The target is a YbjQ family protein from Gammaproteobacteria.

Target sequence: MEKVVIVVTTNEIHKKEICAYHGVAKGVVVKKPSLKQVWKSGITFTGNNDDALTNVSEEAREQAYGLMIEDAKRLGANAIIGMRYGSVSAEEGRVEVVAYGTAVTVEQVA

Starting nanobody, numbered sequentially along the chain: QVQLVESGGGLVQAGGSLRLSCAASGSIANIVRRGWYRQAPGKQRELVAAIRIFGSIKYADSVKGRFTLSRDNAKNTVYLQMNSLKPEDTAVYYCNVLIARDYWGQGTQVTVSS

Folding the sequences together gives this model.
């Protein structure tokens, strides 16, 4: 049975204790806005690409999150604490997104 | 791996309704996003509706108010209720699940005649 990796932004998980630290789990994704999304806003292409950038960023965050989970599993973790996103914009509208956190093993408090 | 079983497509007159379903099985812990995309001939695949991580649902503007995405977690199944169908909704509809990568169903044809 495949276990679920718990993910939190806090440094602890209620009613669980940390039994091991496995390092940093991370997922990294680079995305470029589609030409169709940019073209769809073509009347505003001179200055307003917010919808295209928002959609690309949401996709990148979702993909980075999934990759972070797989990285935590590879490290032997059943949880990620202190989870965060990082991002940078790059030339030509590329977005680099990282999801990361501390990979840990937790157990239920008796 | 992940298996996706789609059903519910077909031919319907404009104004009619269809309900699509997609059951997921296999290595499906920690689904990040799941829902439906569609692709009309000569167009790129586009989002129709998706349940995102932590439960928020996003709809394409063109289907808001007409389509409803719902889920049955016990069956690992999502449903797309499509009401007030228009010829513009004609496309192949794909079930999608995102985990570490995207998994796609085989696609089901929805055809809306005028």
């Amino acid at each position: 049975m495949e276990k679920v990796v718990i993910v939190v932004t806090t440094n602890e998980i209620h009613k669980k204790e940390i039994c091991a630290y496995h390092g940093v789990a991370k997922g990294v994704v680079v995305k470029k806005p589609s030409l169709k999304q940019v073209w769809k806003s073509g009347i505003t292409f001179t200055g307003n690409n917010d919808d295209a950038l928002t959609n690309v960023s949401e996709e990148a965050r979702e993909q980075a999150y999934g990759l972070m989970i797989e990285d935590a599993k590879r490290l032997g973790a059943n949880a990620i604490i202190g989870m965060r996103y990082g991002s940078v914009s790059a030339e030509e509208g590329r977005v680099e997104v990282v999801a990361y956190g501390t990979a840990v093993t937790v157990e239920q408090v008796a | 791996q992940v298996q996706l079983v789609e059903s519910g497509g077909g031919l319907v007159q404009a104004g009619g309704s269809l309900r699509l379903s997609c059951a997921a099985s296999g290595s499906i812990a920690n689904i990040v996003r799941r829902g439906w995309y569609r692709q009309a001939p000569g167009k790129q695949r586009e989002l129709v509706a998706a349940i995102r991580i932590f439960g928020s649902i996003k709809y394409a503007d063109s289907v808001k108010g007409r389509f409803t995405l719902s889920r049955d977690n016990a069956k690992n199944t999502v449903y797309l209720q499509m009401n007030s169908l228009k010829p513009e909704d004609t496309a192949v509809y794909y079930c999608n699940v995102l985990i570490a990568r995207d998994y796609w169903g085989q696609g089901t044809q929805v055809t809306v005649s005028s």

All structures and binding outcomes here are computed rather than measured.

## Variant 1

With serine in place of Ala29 (CDR1) and leucine in place of Ile99 (CDR3), the nanobody ranks better. Serine keeps alanine's contacts with target Glu2 and Val4 and adds hydrogen bonds to Lys73 and the Lys3 backbone. Position 99 only grazes the target either way, so the new hydroxyl is the likelier cause. Both substitutions enter the running best.

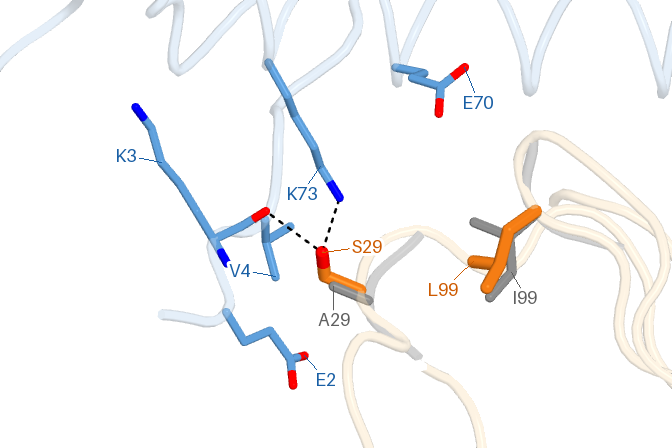
Ser29 and Leu99 near target Glu2, Lys3, Val4, Glu70 and Lys73, with old side chains gray, new ones orange and target residues blue. In every panel, a dashed line is a polar contact in that particular model; the description keeps to bonds found in a majority of the models.

## Variant 2

Lysine in place of Ser29 and valine in place of Ile53 (CDR2) are predicted to weaken binding. Here lysine touches only target Val4, and serine's hydrogen bonds are gone, a plausible cost. Valine meets target Tyr65 as isoleucine does.

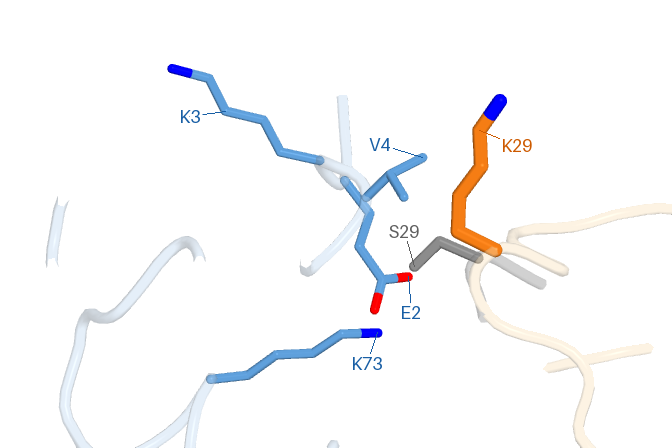
Lysine in place of Ser29, beside target Glu2, Lys3, Val4 and Lys73.

## Variant 3

Aspartate in place of Asn30, methionine in place of Phe54 and threonine in place of Ala100 rank far worse, with no reliable placement on the target. Asn30 lies against target Val4, Val5 and Ile69 and hydrogen-bonds to the Val5 backbone. A charge may suit that nonpolar patch poorly, though the other substitutions could contribute.

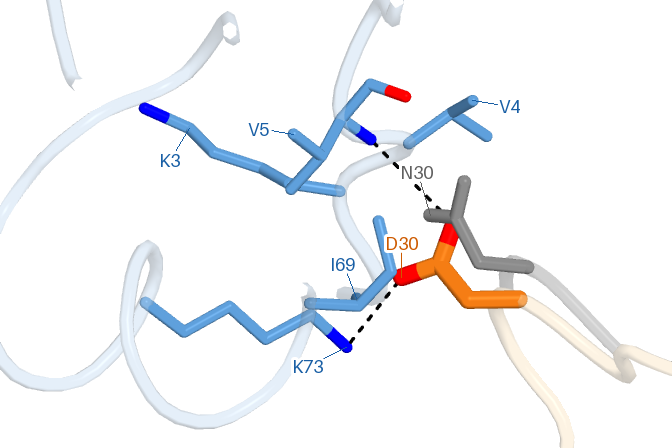
Aspartate in place of Asn30, near target Val4, Val5 and Ile69.

## Variant 4

Serine in place of Ile28 and tyrosine in place of Lys58 give what is expected to be a weaker binder. Position 28 skims target Glu2 either way. Tyrosine loses lysine's hydrogen bond to target Asn55 and finds no lasting partner, which may explain the decline.

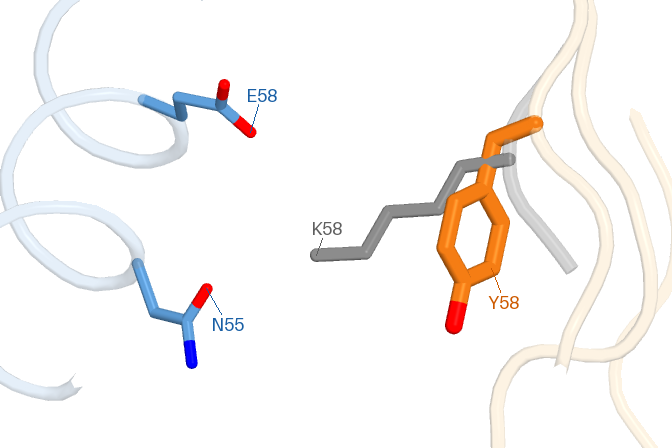
Tyrosine in place of binder Lys58, with target Asn55 and Glu58.

## Variant 5

Tyrosine in place of Ser29, with asparagine in place of Arg52, is predicted to destabilize the complex greatly. No dependable binding position emerges. Neutral asparagine cannot reproduce arginine's salt bridge to target Glu62, and a bulky ring may fit poorly where serine makes its hydrogen bonds.

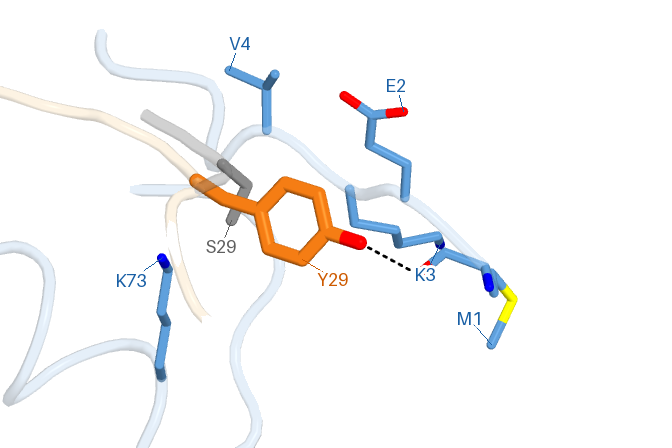
Tyrosine in place of Ser29, near target Glu2, Lys3, Val4 and Lys73.

## Variant 6

Arginine in place of Ser27 and threonine in place of Ile28 are predicted to strengthen binding. Ser27 has no steady partner, whereas arginine forms a salt bridge with target Glu2. Position 28 goes from skimming that glutamate to a backbone hydrogen bond with it. Either could help, and both join the running best.

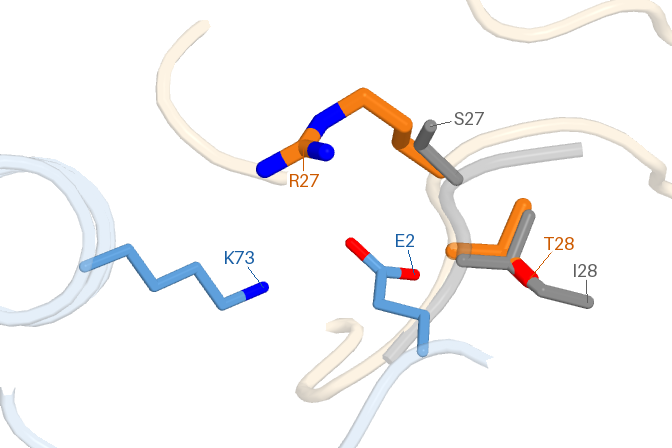
Arg27 and Thr28 replacing serine and isoleucine, with target Glu2 and Lys73.

## Variant 7

Glycine in place of Ser29 and phenylalanine in place of both Leu98 and Leu99 make a variant far inferior by the score. Its placement is uncertain. Glycine lacks serine's hydrogen-bonding side chain, and the rings may crowd the target helix where the leucines meet Glu62 and brush Gly66.

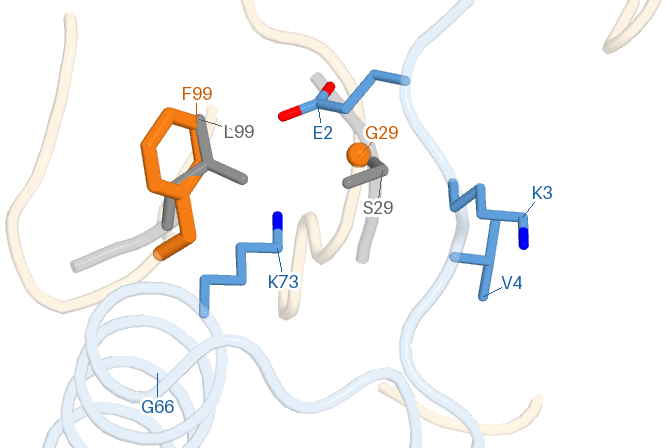
Gly29 and Phe99 laid onto the earlier pose, with target Glu2, Val4, Gly66 and Lys73.

## Variant 8

Proline in place of Ser29, valine in place of Ile53 and arginine in place of Lys58 rank far worse. Proline, which has no backbone NH or hydroxyl, still touches target Glu2 and Val4 but loses all of serine's hydrogen bonds. Valine keeps target Tyr65. Arg58 gains bonds to target Asn55 and Glu58, and Arg27 reaches target Met1, apparently without compensating.

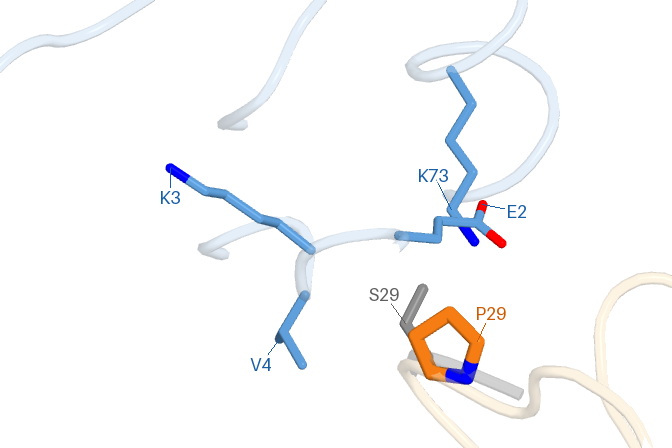
Proline in place of Ser29, beside target Glu2, Lys3, Val4 and Lys73.

## Variant 9

Isoleucine in place of Val32 and serine in place of Ala100 are predicted to weaken binding. Isoleucine extends valine's contact with target Glu62 to Tyr65 and Gly66, while serine stays against target Glu70. These contacts do not explain the decline.

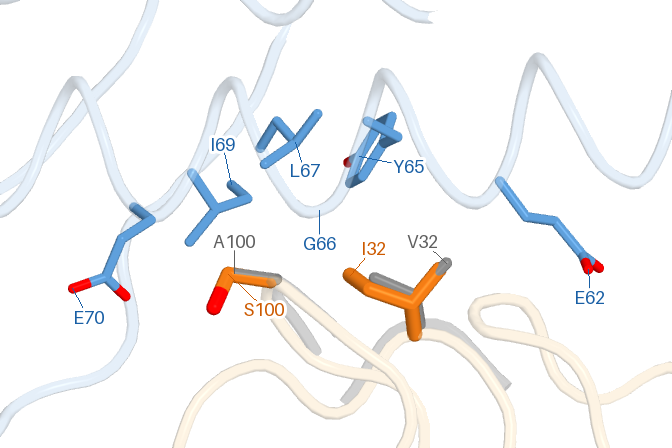
Ile32 and Ser100 replacing valine and alanine, along target Glu62, Tyr65, Gly66 and Glu70.

## Variant 10

With isoleucine in place of Asn30 and asparagine in place of Val32, the expectation is a much weaker binder. The model finds no convincing arrangement. Isoleucine's side chain cannot hydrogen-bond to the target's Val5 backbone, and asparagine puts a polar group where valine rests on target Glu62. Either may be responsible.

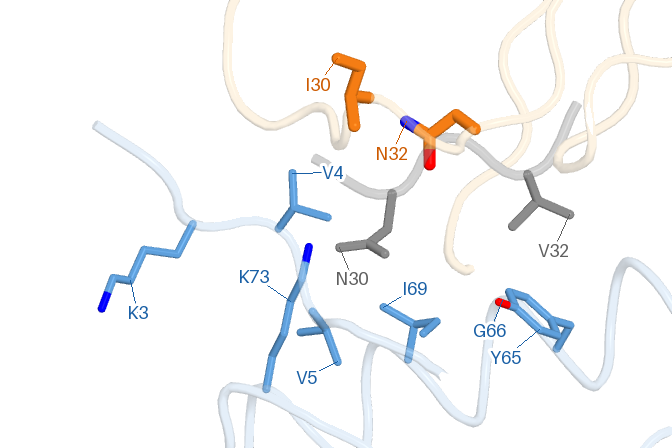
Ile30 and Asn32 laid onto the earlier pose, near target Val4, Val5, Tyr65 and Ile69.

## Variant 11

Arginine in place of Ser29, isoleucine in place of Val32 and arginine in place of Ile53 are predicted to destabilize the complex severely. With the pose unresolved, the cause is unclear. Large charged groups replace both a small hydrogen-bonding residue and a nonpolar partner of target Tyr65.

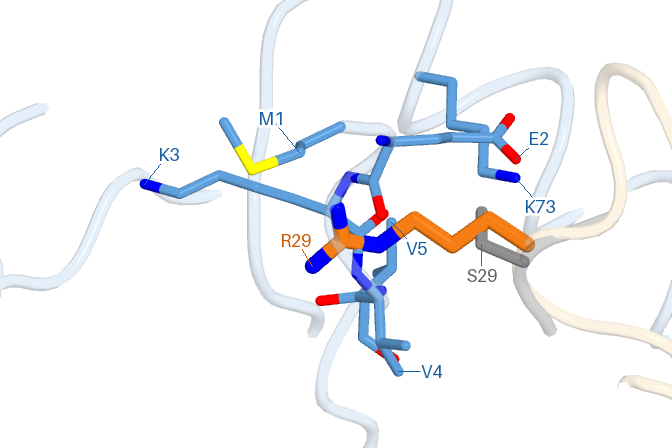
Arginine in place of Ser29, laid onto the earlier pose near target Glu2, Lys3, Val4 and Lys73.

## Variant 12

Lysine in place of both Ser29 and Arg52, with valine in place of Ile53, is superior by the score. Lys29 lies along target Glu2, Lys3 and Val4, trading serine's side-chain hydrogen bonds for backbone ones to Glu2 and Lys73. Lys52 keeps the salt bridges to target Glu58 and Glu62 and nestles against the latter. Val53 stays on target Tyr65, now joined by binder Val32 and Phe54.

Lys29 and Val53 rank worse in variant 2, so their effect seems to depend on Lys52, the Arg27 and Thr28 background, or both. All three substitutions enter the running best.

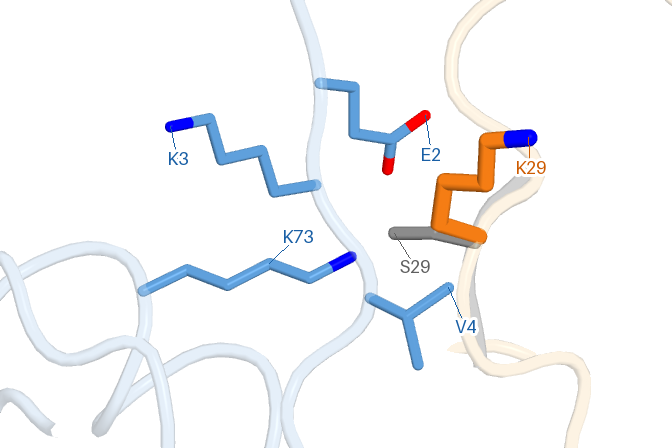
Lysine in place of Ser29, alongside target Glu2, Lys3, Val4 and Lys73.

## Variant 13

Arginine in place of Lys29 and serine in place of Leu98 rank far worse, leaving no trustworthy pose. Arginine keeps the charge, but its broad tip may fit poorly along target residues 2 to 4. Serine removes most of the side chain that meets target Glu62.

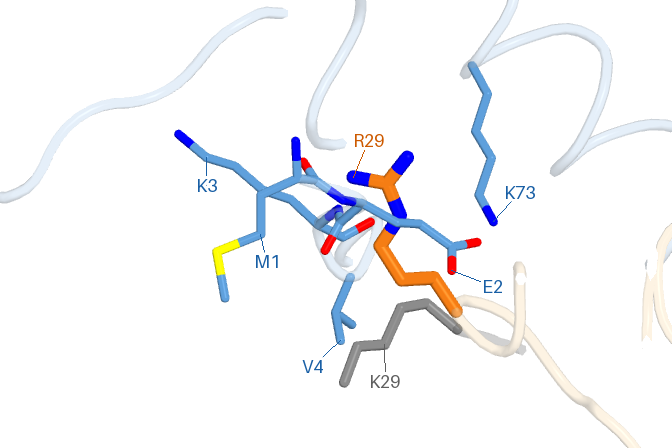
Arginine in place of Lys29, laid onto the earlier pose near target Glu2, Lys3, Val4 and Lys73.

## Variant 14

Alanine in place of Arg27, valine in place of Leu98 and isoleucine in place of Leu99 are predicted to weaken binding sharply. The nanobody has no clear placement. Arg27 and Leu99 only brush the target in the running best, so shortening Leu98 against target Glu62 is a reasonable, unproven suspect.

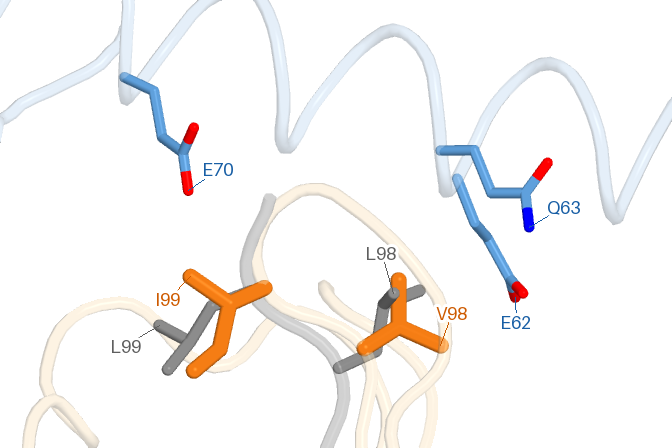
Val98 and Ile99 replacing leucines, near target Glu62, Gln63 and Glu70.

## Variant 15

Serine in place of Lys29, proline in place of Lys52 and glutamate in place of Asp102 are inferior by the score. Serine hydrogen-bonds to target Glu2 and Lys73 but loses the Lys3 contact. Proline forfeits the salt bridges to target Glu58 and Glu62, and Glu102 comes near the like-charged target Glu59. Poorer charge pairing probably contributes.

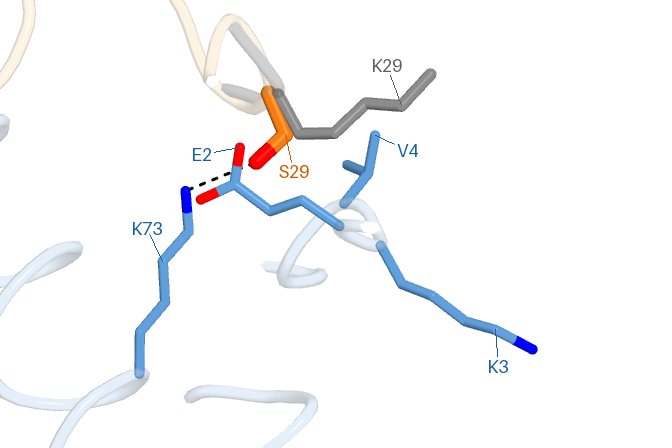
Serine in place of Lys29, beside target Glu2, Lys3, Val4 and Lys73.

## Variant 16

Proline in place of Val32 and serine in place of Leu98 yield what is expected to be a far weaker binder, without a settled pose. Both original residues lean on target Glu62, and Val32 also on Tyr65. Proline may distort CDR1, while serine offers little nonpolar surface.

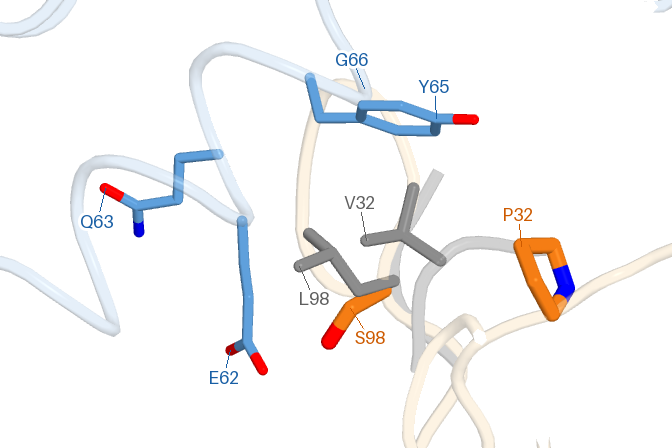
Pro32 and Ser98 laid onto the earlier pose, with target Glu62, Gln63, Tyr65 and Gly66.

## Variant 17

Serine in place of Arg33 and glutamine in place of Lys52 are predicted to destabilize the complex greatly. No credible pose remains. Arg33 pairs with target Glu62, and Lys52 with Glu58 and Glu62, so removing both positive charges probably leaves this acidic patch unmatched.

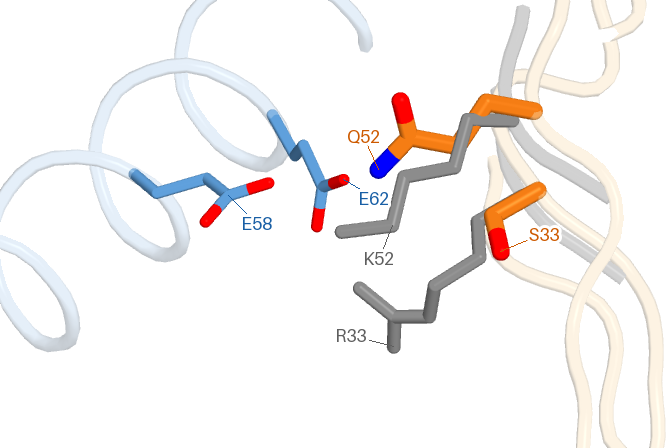
Ser33 and Gln52 laid onto the earlier pose, facing target Glu58 and Glu62.

## Variant 18

With lysine in place of Arg27 and isoleucine in place of Phe54, the nanobody ranks far worse. Lysine touches target Glu2, which arginine only skims in the running best. Isoleucine loses the ring's contact with target Tyr65, the likelier cause.

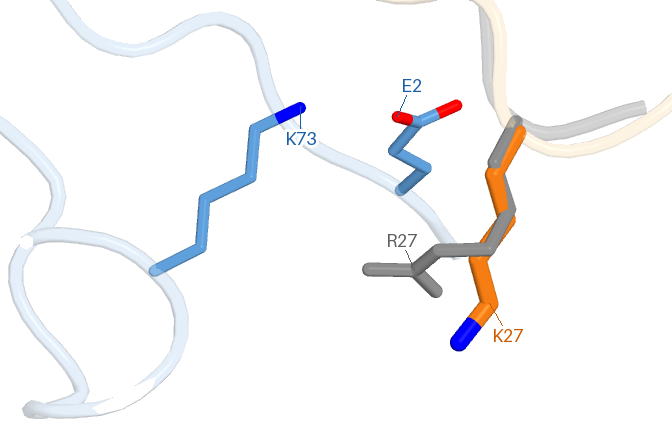
Lysine in place of Arg27, near target Glu2 and Lys73.

## What the predictions favor

The overall best is variant 12, which carries Arg27, Thr28, Lys29, Lys52, Val53 and Leu99. It ranks far better than the start, with moderate confidence in its modelled interface.

Final sequence: QVQLVESGGGLVQAGGSLRLSCAASGRTKNIVRRGWYRQAPGKQRELVAAIKVFGSIKYADSVKGRFTLSRDNAKNTVYLQMNSLKPEDTAVYYCNVLLARDYWGQGTQVTVSS

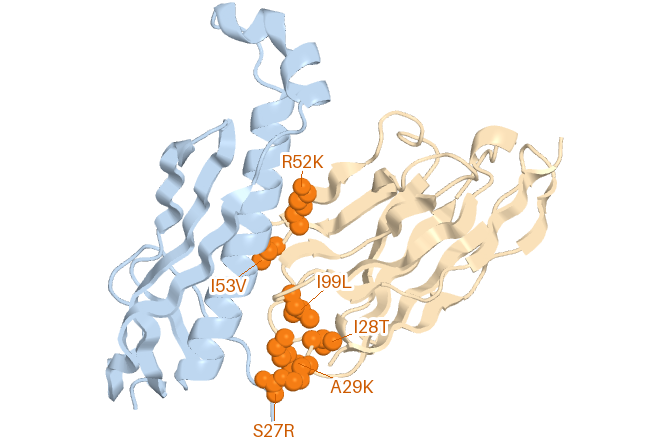
The final complex, with the target pale blue, the binder pale orange and side chains differing from the start as orange spheres.

Most substitutions are tested only in combination, so preferences at single positions are inferences. Along target residues 2 to 5, the predictions favor CDR1 hydrogen bonds from Thr28, Asn30 and position 29, where serine works, as does lysine in the right context. On the target helix, they favor positive Arg33 and Lys52 opposite Glu58 and Glu62, with Val32 and Leu98 against Glu62. Target Tyr65 suits nonpolar Val32, Val53 and aromatic Phe54, while small Ala100 meets target Glu70.

The predictions argue against neutralizing binder positions 33 and 52, replacing Asn30, Phe54 or Leu98, putting glycine, proline, tyrosine or arginine at 29, and bringing acidic side chains toward the target's glutamates.